# Mutating a minibinder against a Hyphomicrobiales response regulator

The target was a response regulator from Hyphomicrobiales, or possibly one domain of it: MTQSVPLLVVEDEALLLLDVQDGLEGAGYAVLGAASGREALALMDIHLDSIRALVTDIDIGSDSITGWDLAQRAREAKPHLPVIYMTGASADQWTSRGVPHSVLLHKPFASAQLITAVSQLLNSSTDIAAGPGTE

The starting design was a 66-residue minibinder: QPELEFFPYFEDGRLRLRVRLGDRPVVFRFSPEAPHVFERFVFVLRNPERDPRLFRRFVELVRRLL

Predicted structure:
């Protein structure tokens, strides 16, 4: 049994969240899913030291908590935590509001695009693991 | 597997999936940004034997939303 430090994935559209979780888990990642900003904060309060990356929608329904807020909160505790934002809107706000060294994915995206972005970001940020730093 | 009824439909410019597990319905409304998600879950619900793991996860999700 392979034990993996999970990704935290935040998406308020429940079936999109399930689709993203299924894709990432099929690629071998452990995933914690949150369907609201409030749920995401609760999971962060419990698990932040155990999370490899944050993958978050920017606009999380009518919740006042945005993906910008989640990423900033996470980086206060883990300054190098990999962050991927997902959005259906333009990238204009990401250049000023995104945390440093984050990645932005525009909806719609293929599961392979998300998996590739996660793999590349984790490889560049968390290469302390036993595996090689290349590939 | 629990008894599950579902009805895909189009209303007010949005693809929707009404799902009933027991007495209470859940309606999923799909963003035009992710039409492939609608198609995927309609396929899985029509063919649960083709992907029984994802079907089970869908049922678990519906239970949590009820």

The site centred on a target helix with two kinds of surface, hydrophobic at A14, L15, L16 and L18 and acidic at D19, D22 and E25. The binder surrounded target L15 with F28 and F30 from its third strand, V37 and F41 from its first helix, and F58 and L61 from its second helix. Binder F41, L54 and R57 lay against target L18. Arginines supplied the salt bridges: binder R40 to target D19 and D22, binder R53 to target D22 and E25, and binder R57 to target E25.

All structures and binding outcomes here were computed, and none has been measured. Each variant was made by mutating the incumbent, the best binder up to that point, and was compared with it.

## 1. R40Y

Carrying R40Y, the binder was predicted to be severely impaired in binding relative to the incumbent. The arginine had bridged target D19 and D22 from the first helix, and with tyrosine there the complex could not be modelled reliably. Tyrosine can donate a hydrogen bond but has no positive charge, which probably made it a poor partner for neighbouring carboxylates. The starting design remained the incumbent.

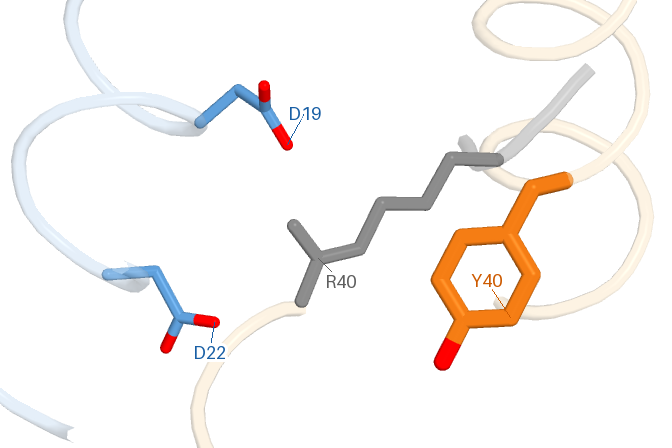
R40Y laid onto the earlier design's pose near target D19 and D22, with the old side chain gray, the new one orange and target residues blue. Here and below, any dashes link polar atoms that lie close in one sampled model; some don't hold up in repeat predictions, and the text doesn't count them.

## 2. Q1P

Judged against the incumbent, the Q1P variant's predicted hold on the target was neither firmer nor looser. Neither glutamine nor proline made a lasting target contact from the binder's N-terminus, so there was apparently little to gain or lose. The mutation was not kept.

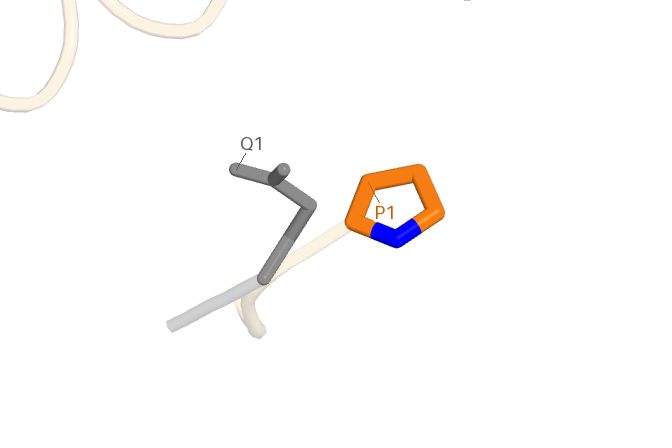
Q1P, with no target residue close enough to be drawn.

## 3. L54H

L54H yielded a binder expected to grip the target far less firmly than the incumbent. The leucine, on the second helix, had rested against target L18 and D22, whereas the variant had no dependable binding geometry. A polar, flat imidazole was presumably a poor substitute for an aliphatic side chain beside the target's leucine.

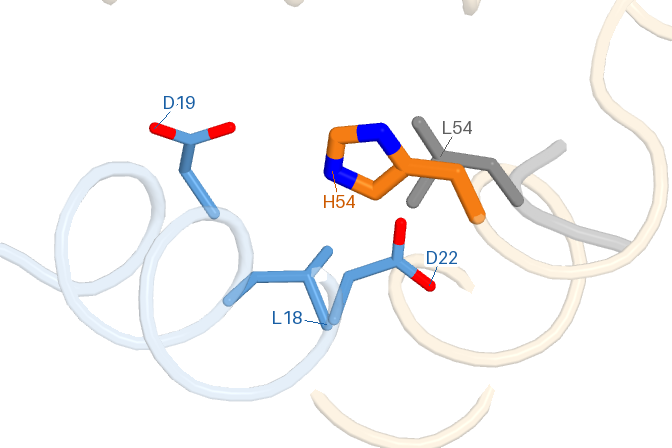
L54H with target L18, D19 and D22.

## 4. R40E

With R40E, the binder's computed binding fell far below the incumbent's. The arginine that had paired with target D19 and D22 was gone, and no convincing docked arrangement emerged. Glutamate would bring a negative charge up to an already acidic patch, so repulsion probably compounded the loss of the salt bridges.

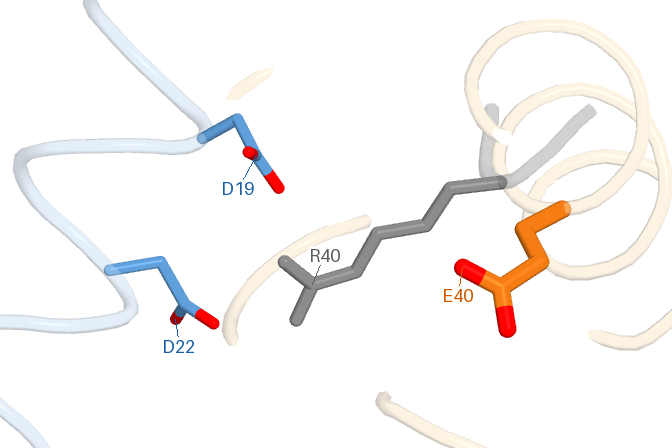
R40E laid onto the earlier design's pose, beside target D19 and D22.

## 5. F41R/L61F

Set against the incumbent, the F41R/L61F variant's modelled hold was much looser. Binder F41 had covered target L15 and L18, and binder L61 had met target A14 and L15, but the double mutant's placement was uncertain. Burying a charge among leucines could have been costly, as could crowding in a larger ring at position 61. This variant could not separate the two.

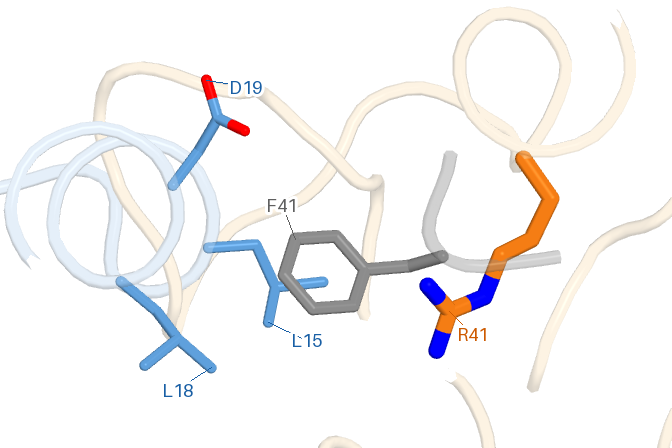
F41R laid onto the earlier design's pose, with target L15, L18 and D19.

## 6. F41L

F41L gave a binder predicted to grip much less firmly than the incumbent. Leucine kept the position hydrophobic, yet the binder could no longer be placed on the target with confidence. Hydrophobicity alone therefore seemed insufficient, and covering target L15 and L18 may have required the reach and broad face of the phenyl ring.

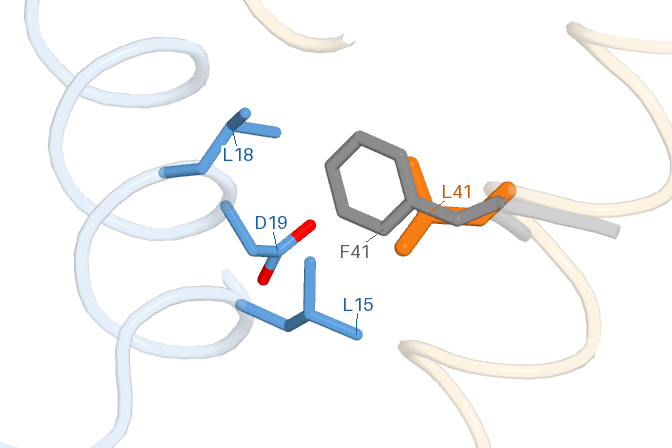
F41L with target L15, L18 and D19.

## 7. R40W

Carrying R40W, the binder was greatly impaired in predicted binding compared with the incumbent. Tryptophan could not reproduce the salt bridges to target D19 and D22, and the modelled complex was again unreliable. Two aromatics and an acid had now failed here, suggesting a need for positive charge on a long, flexible side chain.

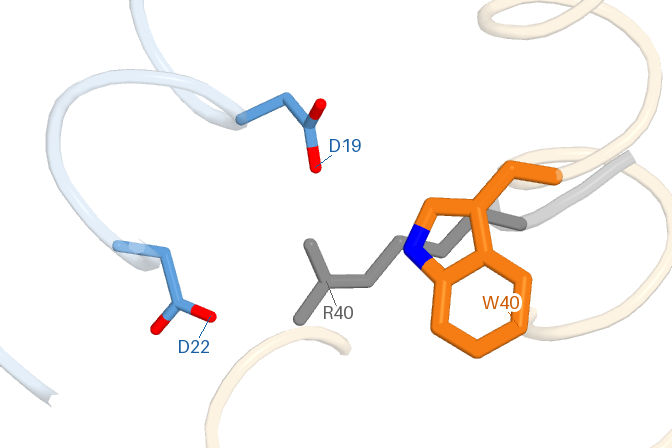
R40W with target D19 and D22.

## 8. F28I

Judged against the incumbent, the F28I variant's computed hold was looser. Isoleucine still reached target L15 from the third strand, as phenylalanine had, so the contacts alone did not explain the loss. Branched side chains like isoleucine generally suit strands, but this smaller one may have enclosed the target leucine less completely.

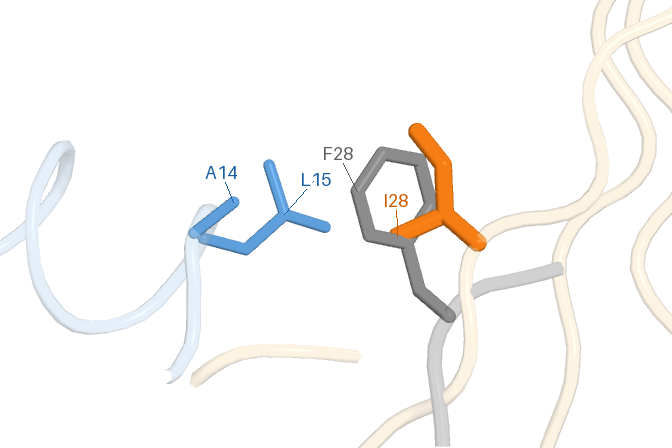
F28I with target A14 and L15.

## 9. F28L/F55Y

F28L/F55Y yielded a binder expected to grip less firmly than the incumbent. Leucine at position 28 still met target L15, while position 55 on the second helix had no persistent target contact before or after. Elsewhere, binder L61 picked up target L18, and binder R53 lost its salt bridge to target E25. The result fitted a preference for phenylalanine at 28, although F55Y could also have contributed.

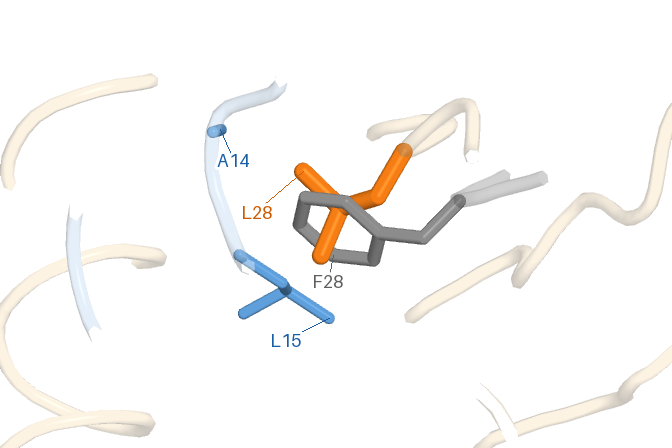
F28L with target A14 and L15.

## 10. F58H

With F58H, predicted binding was far poorer than the incumbent's. The phenylalanine had contacted target L15 from the second helix, and the histidine variant had no well-defined position on the target. Histidine is also aromatic, but it is smaller and its nitrogens need hydrogen-bond partners, which a leucine side chain cannot provide. That mismatch was a likely cause.

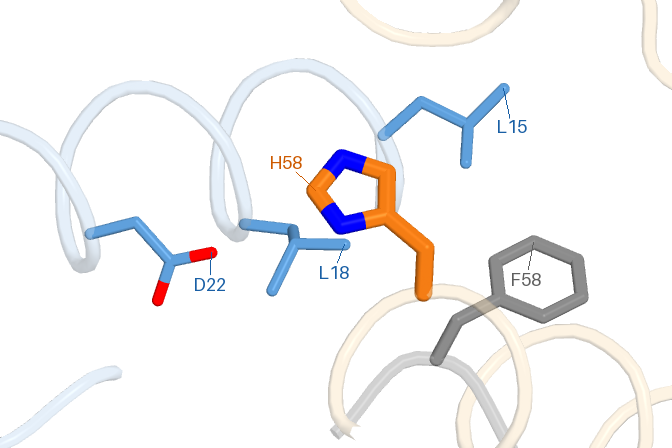
F58H with target L15, L18 and D22.

## 11. Q1L/F7E

The Q1L/F7E variant's modelled hold was about as firm as the incumbent's. Neither the binder's N-terminus nor position 7, on its first strand, engaged the target consistently in either design. That probably explained why such large changes in chemistry were tolerated. The starting design was still the incumbent.

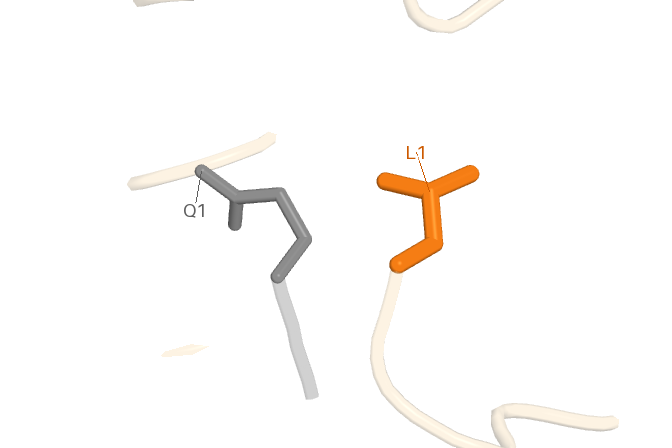
Q1L, with no target residue near enough to be shown.

## 12. R53K/L54A

R53K/L54A produced a binder predicted to grip less firmly than the incumbent. Lysine did not maintain the arginine's salt bridges to target D22 and E25, despite having the same charge. Alanine gave up the leucine's contact with target L18 and only grazed target D22, against which binder R40 now also packed. Either mutation could have accounted for the decline, since both withdrew contacts from the second helix.

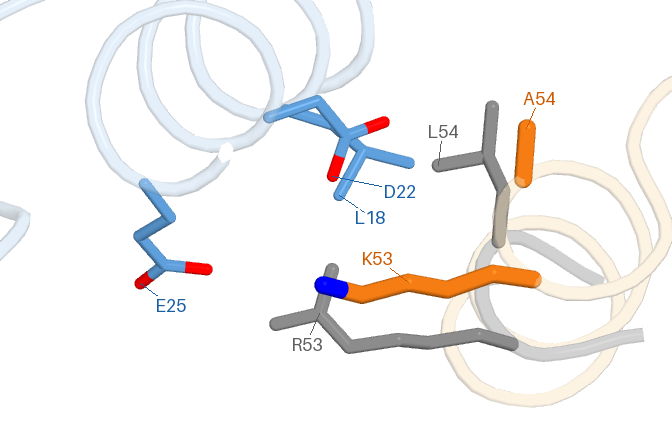
R53K and L54A with target L18, D22 and E25.

## 13. F41Y/R53K

Carrying F41Y/R53K, the binder was impaired in computed binding relative to the incumbent. Tyrosine preserved the contacts with target L15 and L18 and added a hydrogen bond to the backbone of target D19, but binder V37 lost touch with that aspartate. The lysine merely brushed target D22 and E25, where arginine had formed salt bridges. With both mutations present, the cost could not be assigned to either.

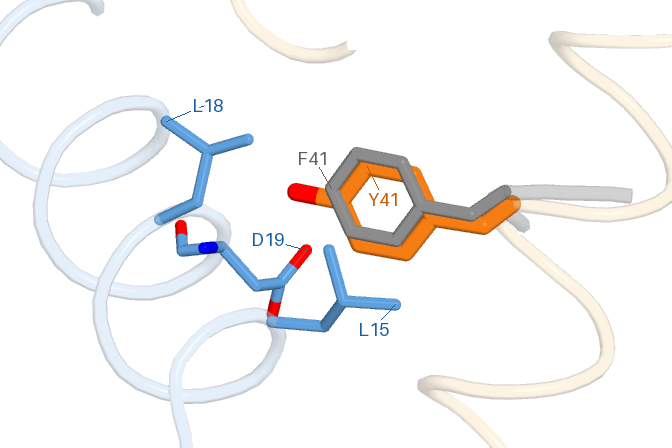
F41Y with target L15, L18 and D19.

## 14. L4V/L61V

Judged against the incumbent, the L4V/L61V variant's predicted hold was firmer. Position 4, in a loop, had no regular target contact as leucine or valine. At position 61, the leucine's packing against target A14 and L15 gave way to glancing contact with those residues and target L18. Binder R53 also lost its salt bridge to target E25.

These contacts did not explain the gain. A shorter side chain may have let the binder settle more comfortably, but neither mutation was tested alone. Both were carried forward in the new incumbent.

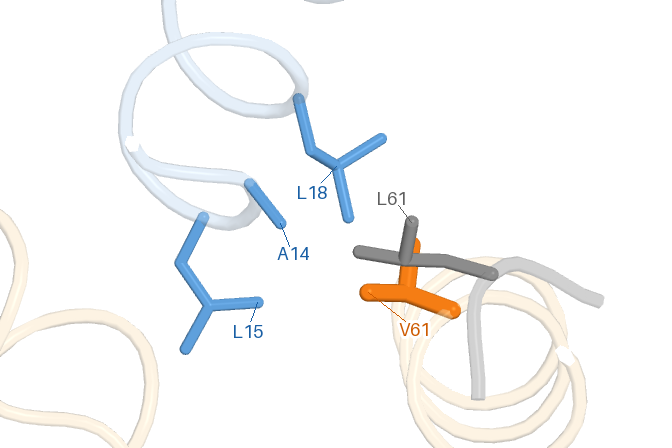
L61V with target A14, L15 and L18.

## 15. V44L

V44L yielded a binder expected to grip more firmly than the L4V/L61V incumbent. Neither side chain at this first-helix position made a sustained target contact, and a salt bridge that the incumbent had between binder R57 and target D22 disappeared. The benefit was presumably indirect, perhaps from leucine's greater helix propensity or better packing within the binder. V44L was kept.

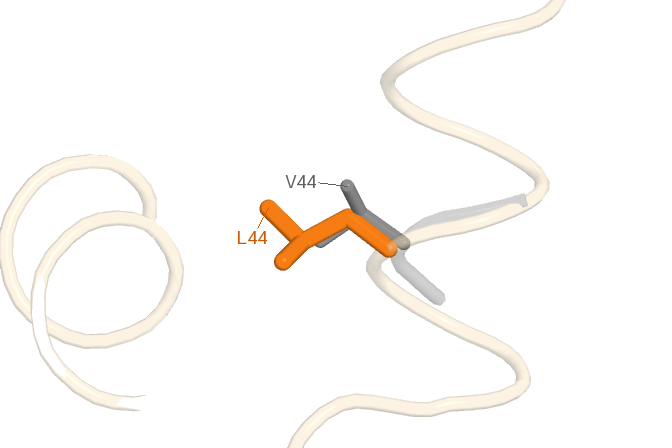
V44L, with no target residue close enough to appear.

## 16. F41I

With F41I, modelled binding was weaker than that of the incumbent, now L4V/V44L/L61V. Isoleucine retained target L15 but lost target L18. New contacts formed between binder A34 and target L16, binder R57 and target Q21, and binder F58 and target L18, without making up the difference. As with F41L, an aliphatic side chain seemed unable to stand in for the ring.

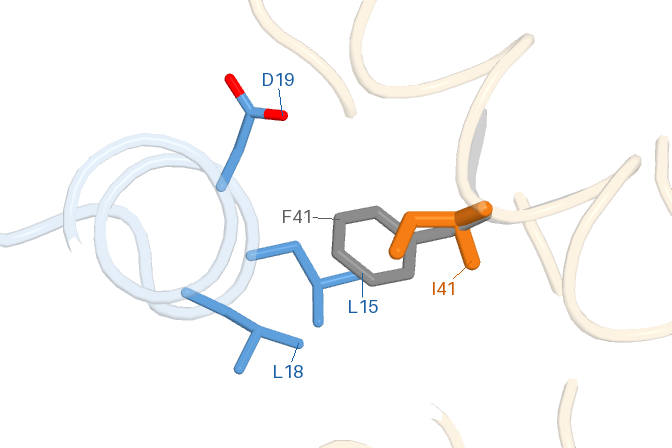
F41I with target L15, L18 and D19.

## 17. F41Y

Compared with the incumbent, the F41Y variant's computed hold was looser. Tyrosine again lay against target L15 and L18 and hydrogen-bonded to the backbone of target D19. Binder V37 again lost its contact with that aspartate, while binder R40 gained packing against it.

Without R53K, the cost in this background belonged to the tyrosine. Its hydroxyl may have disturbed the local fit, or cost more to strip of water than the hydrogen bond repaid. Phenylalanine stayed.

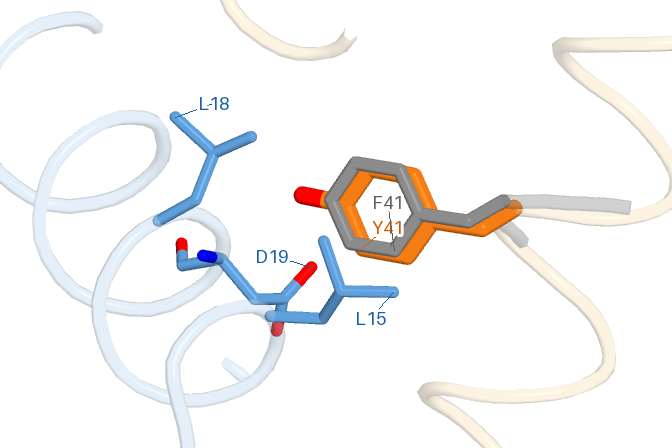
F41Y beside target L15, L18 and D19.

## 18. A34V

A34V gave a binder predicted to grip more firmly than the incumbent. The alanine, in the loop before the first helix, had made no stable target contact, whereas valine reached target L16. Nearby, binder S31 gained a hydrogen bond to target E13. The extra methyl groups probably covered more hydrophobic surface and may have helped position the loop. The mutation was kept.

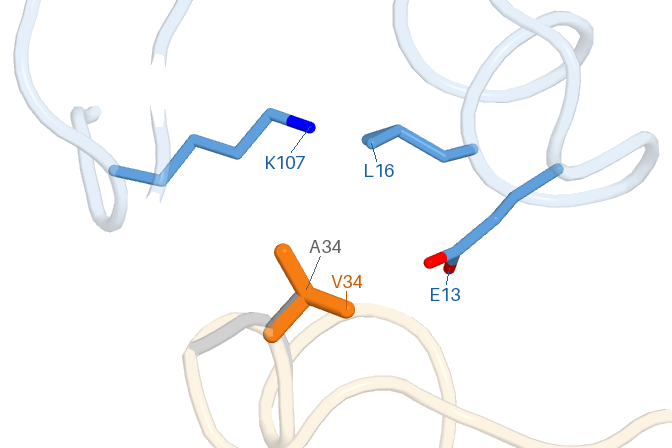
A34V with target E13, L16 and K107.

## The final design and what the target wants

The best design was L4V/A34V/V44L/L61V, with a confidently modelled interface and predicted binding far better than at the start. Its sequence was: QPEVEFFPYFEDGRLRLRVRLGDRPVVFRFSPEVPHVFERFVFLLRNPERDPRLFRRFVEVVRRLL

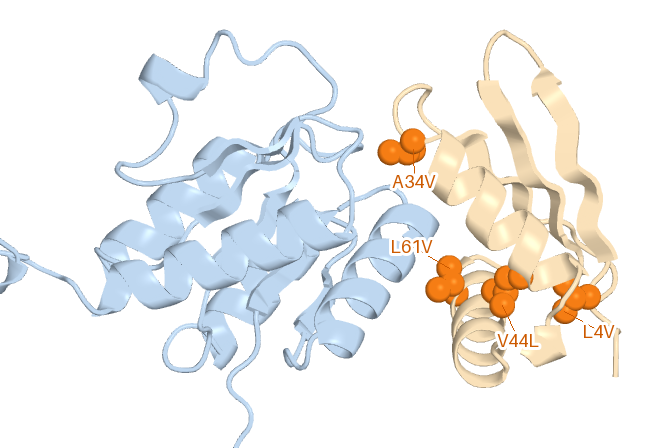
The whole final complex, with the target pale blue, the binder pale orange and side chains that differ from the start as orange spheres.

The predictions favored a close hydrophobic fit around target L15 and L18. Phenylalanine at binder positions 28, 41 and 58 and leucine at 54 outperformed every replacement tried. Binder F30 and V37 belonged to the same surface but were never varied. On the acidic side, the predictions favored arginine at binder position 40, facing target D19 and D22. Binder R57, also never varied, kept its salt bridge to target E25, whereas those of binder R53 were absent from the final interface.

At the edge of the site, the models favored valine at binder position 34, against target L16. Around it in the final complex, binder S31 bonded to target E13, binder E33 met target G88 and K107, and binder H36 met target P108. Leucine at binder position 44 and the pair of valines at 4 and 61 were also preferred, for reasons the contacts left open.

The predictions argued against an acid or an aromatic at binder position 40, histidine at 54 or 58, and aliphatic replacements for the rings at 28 and 41. At 41 even tyrosine was disfavored, despite its added hydrogen bond.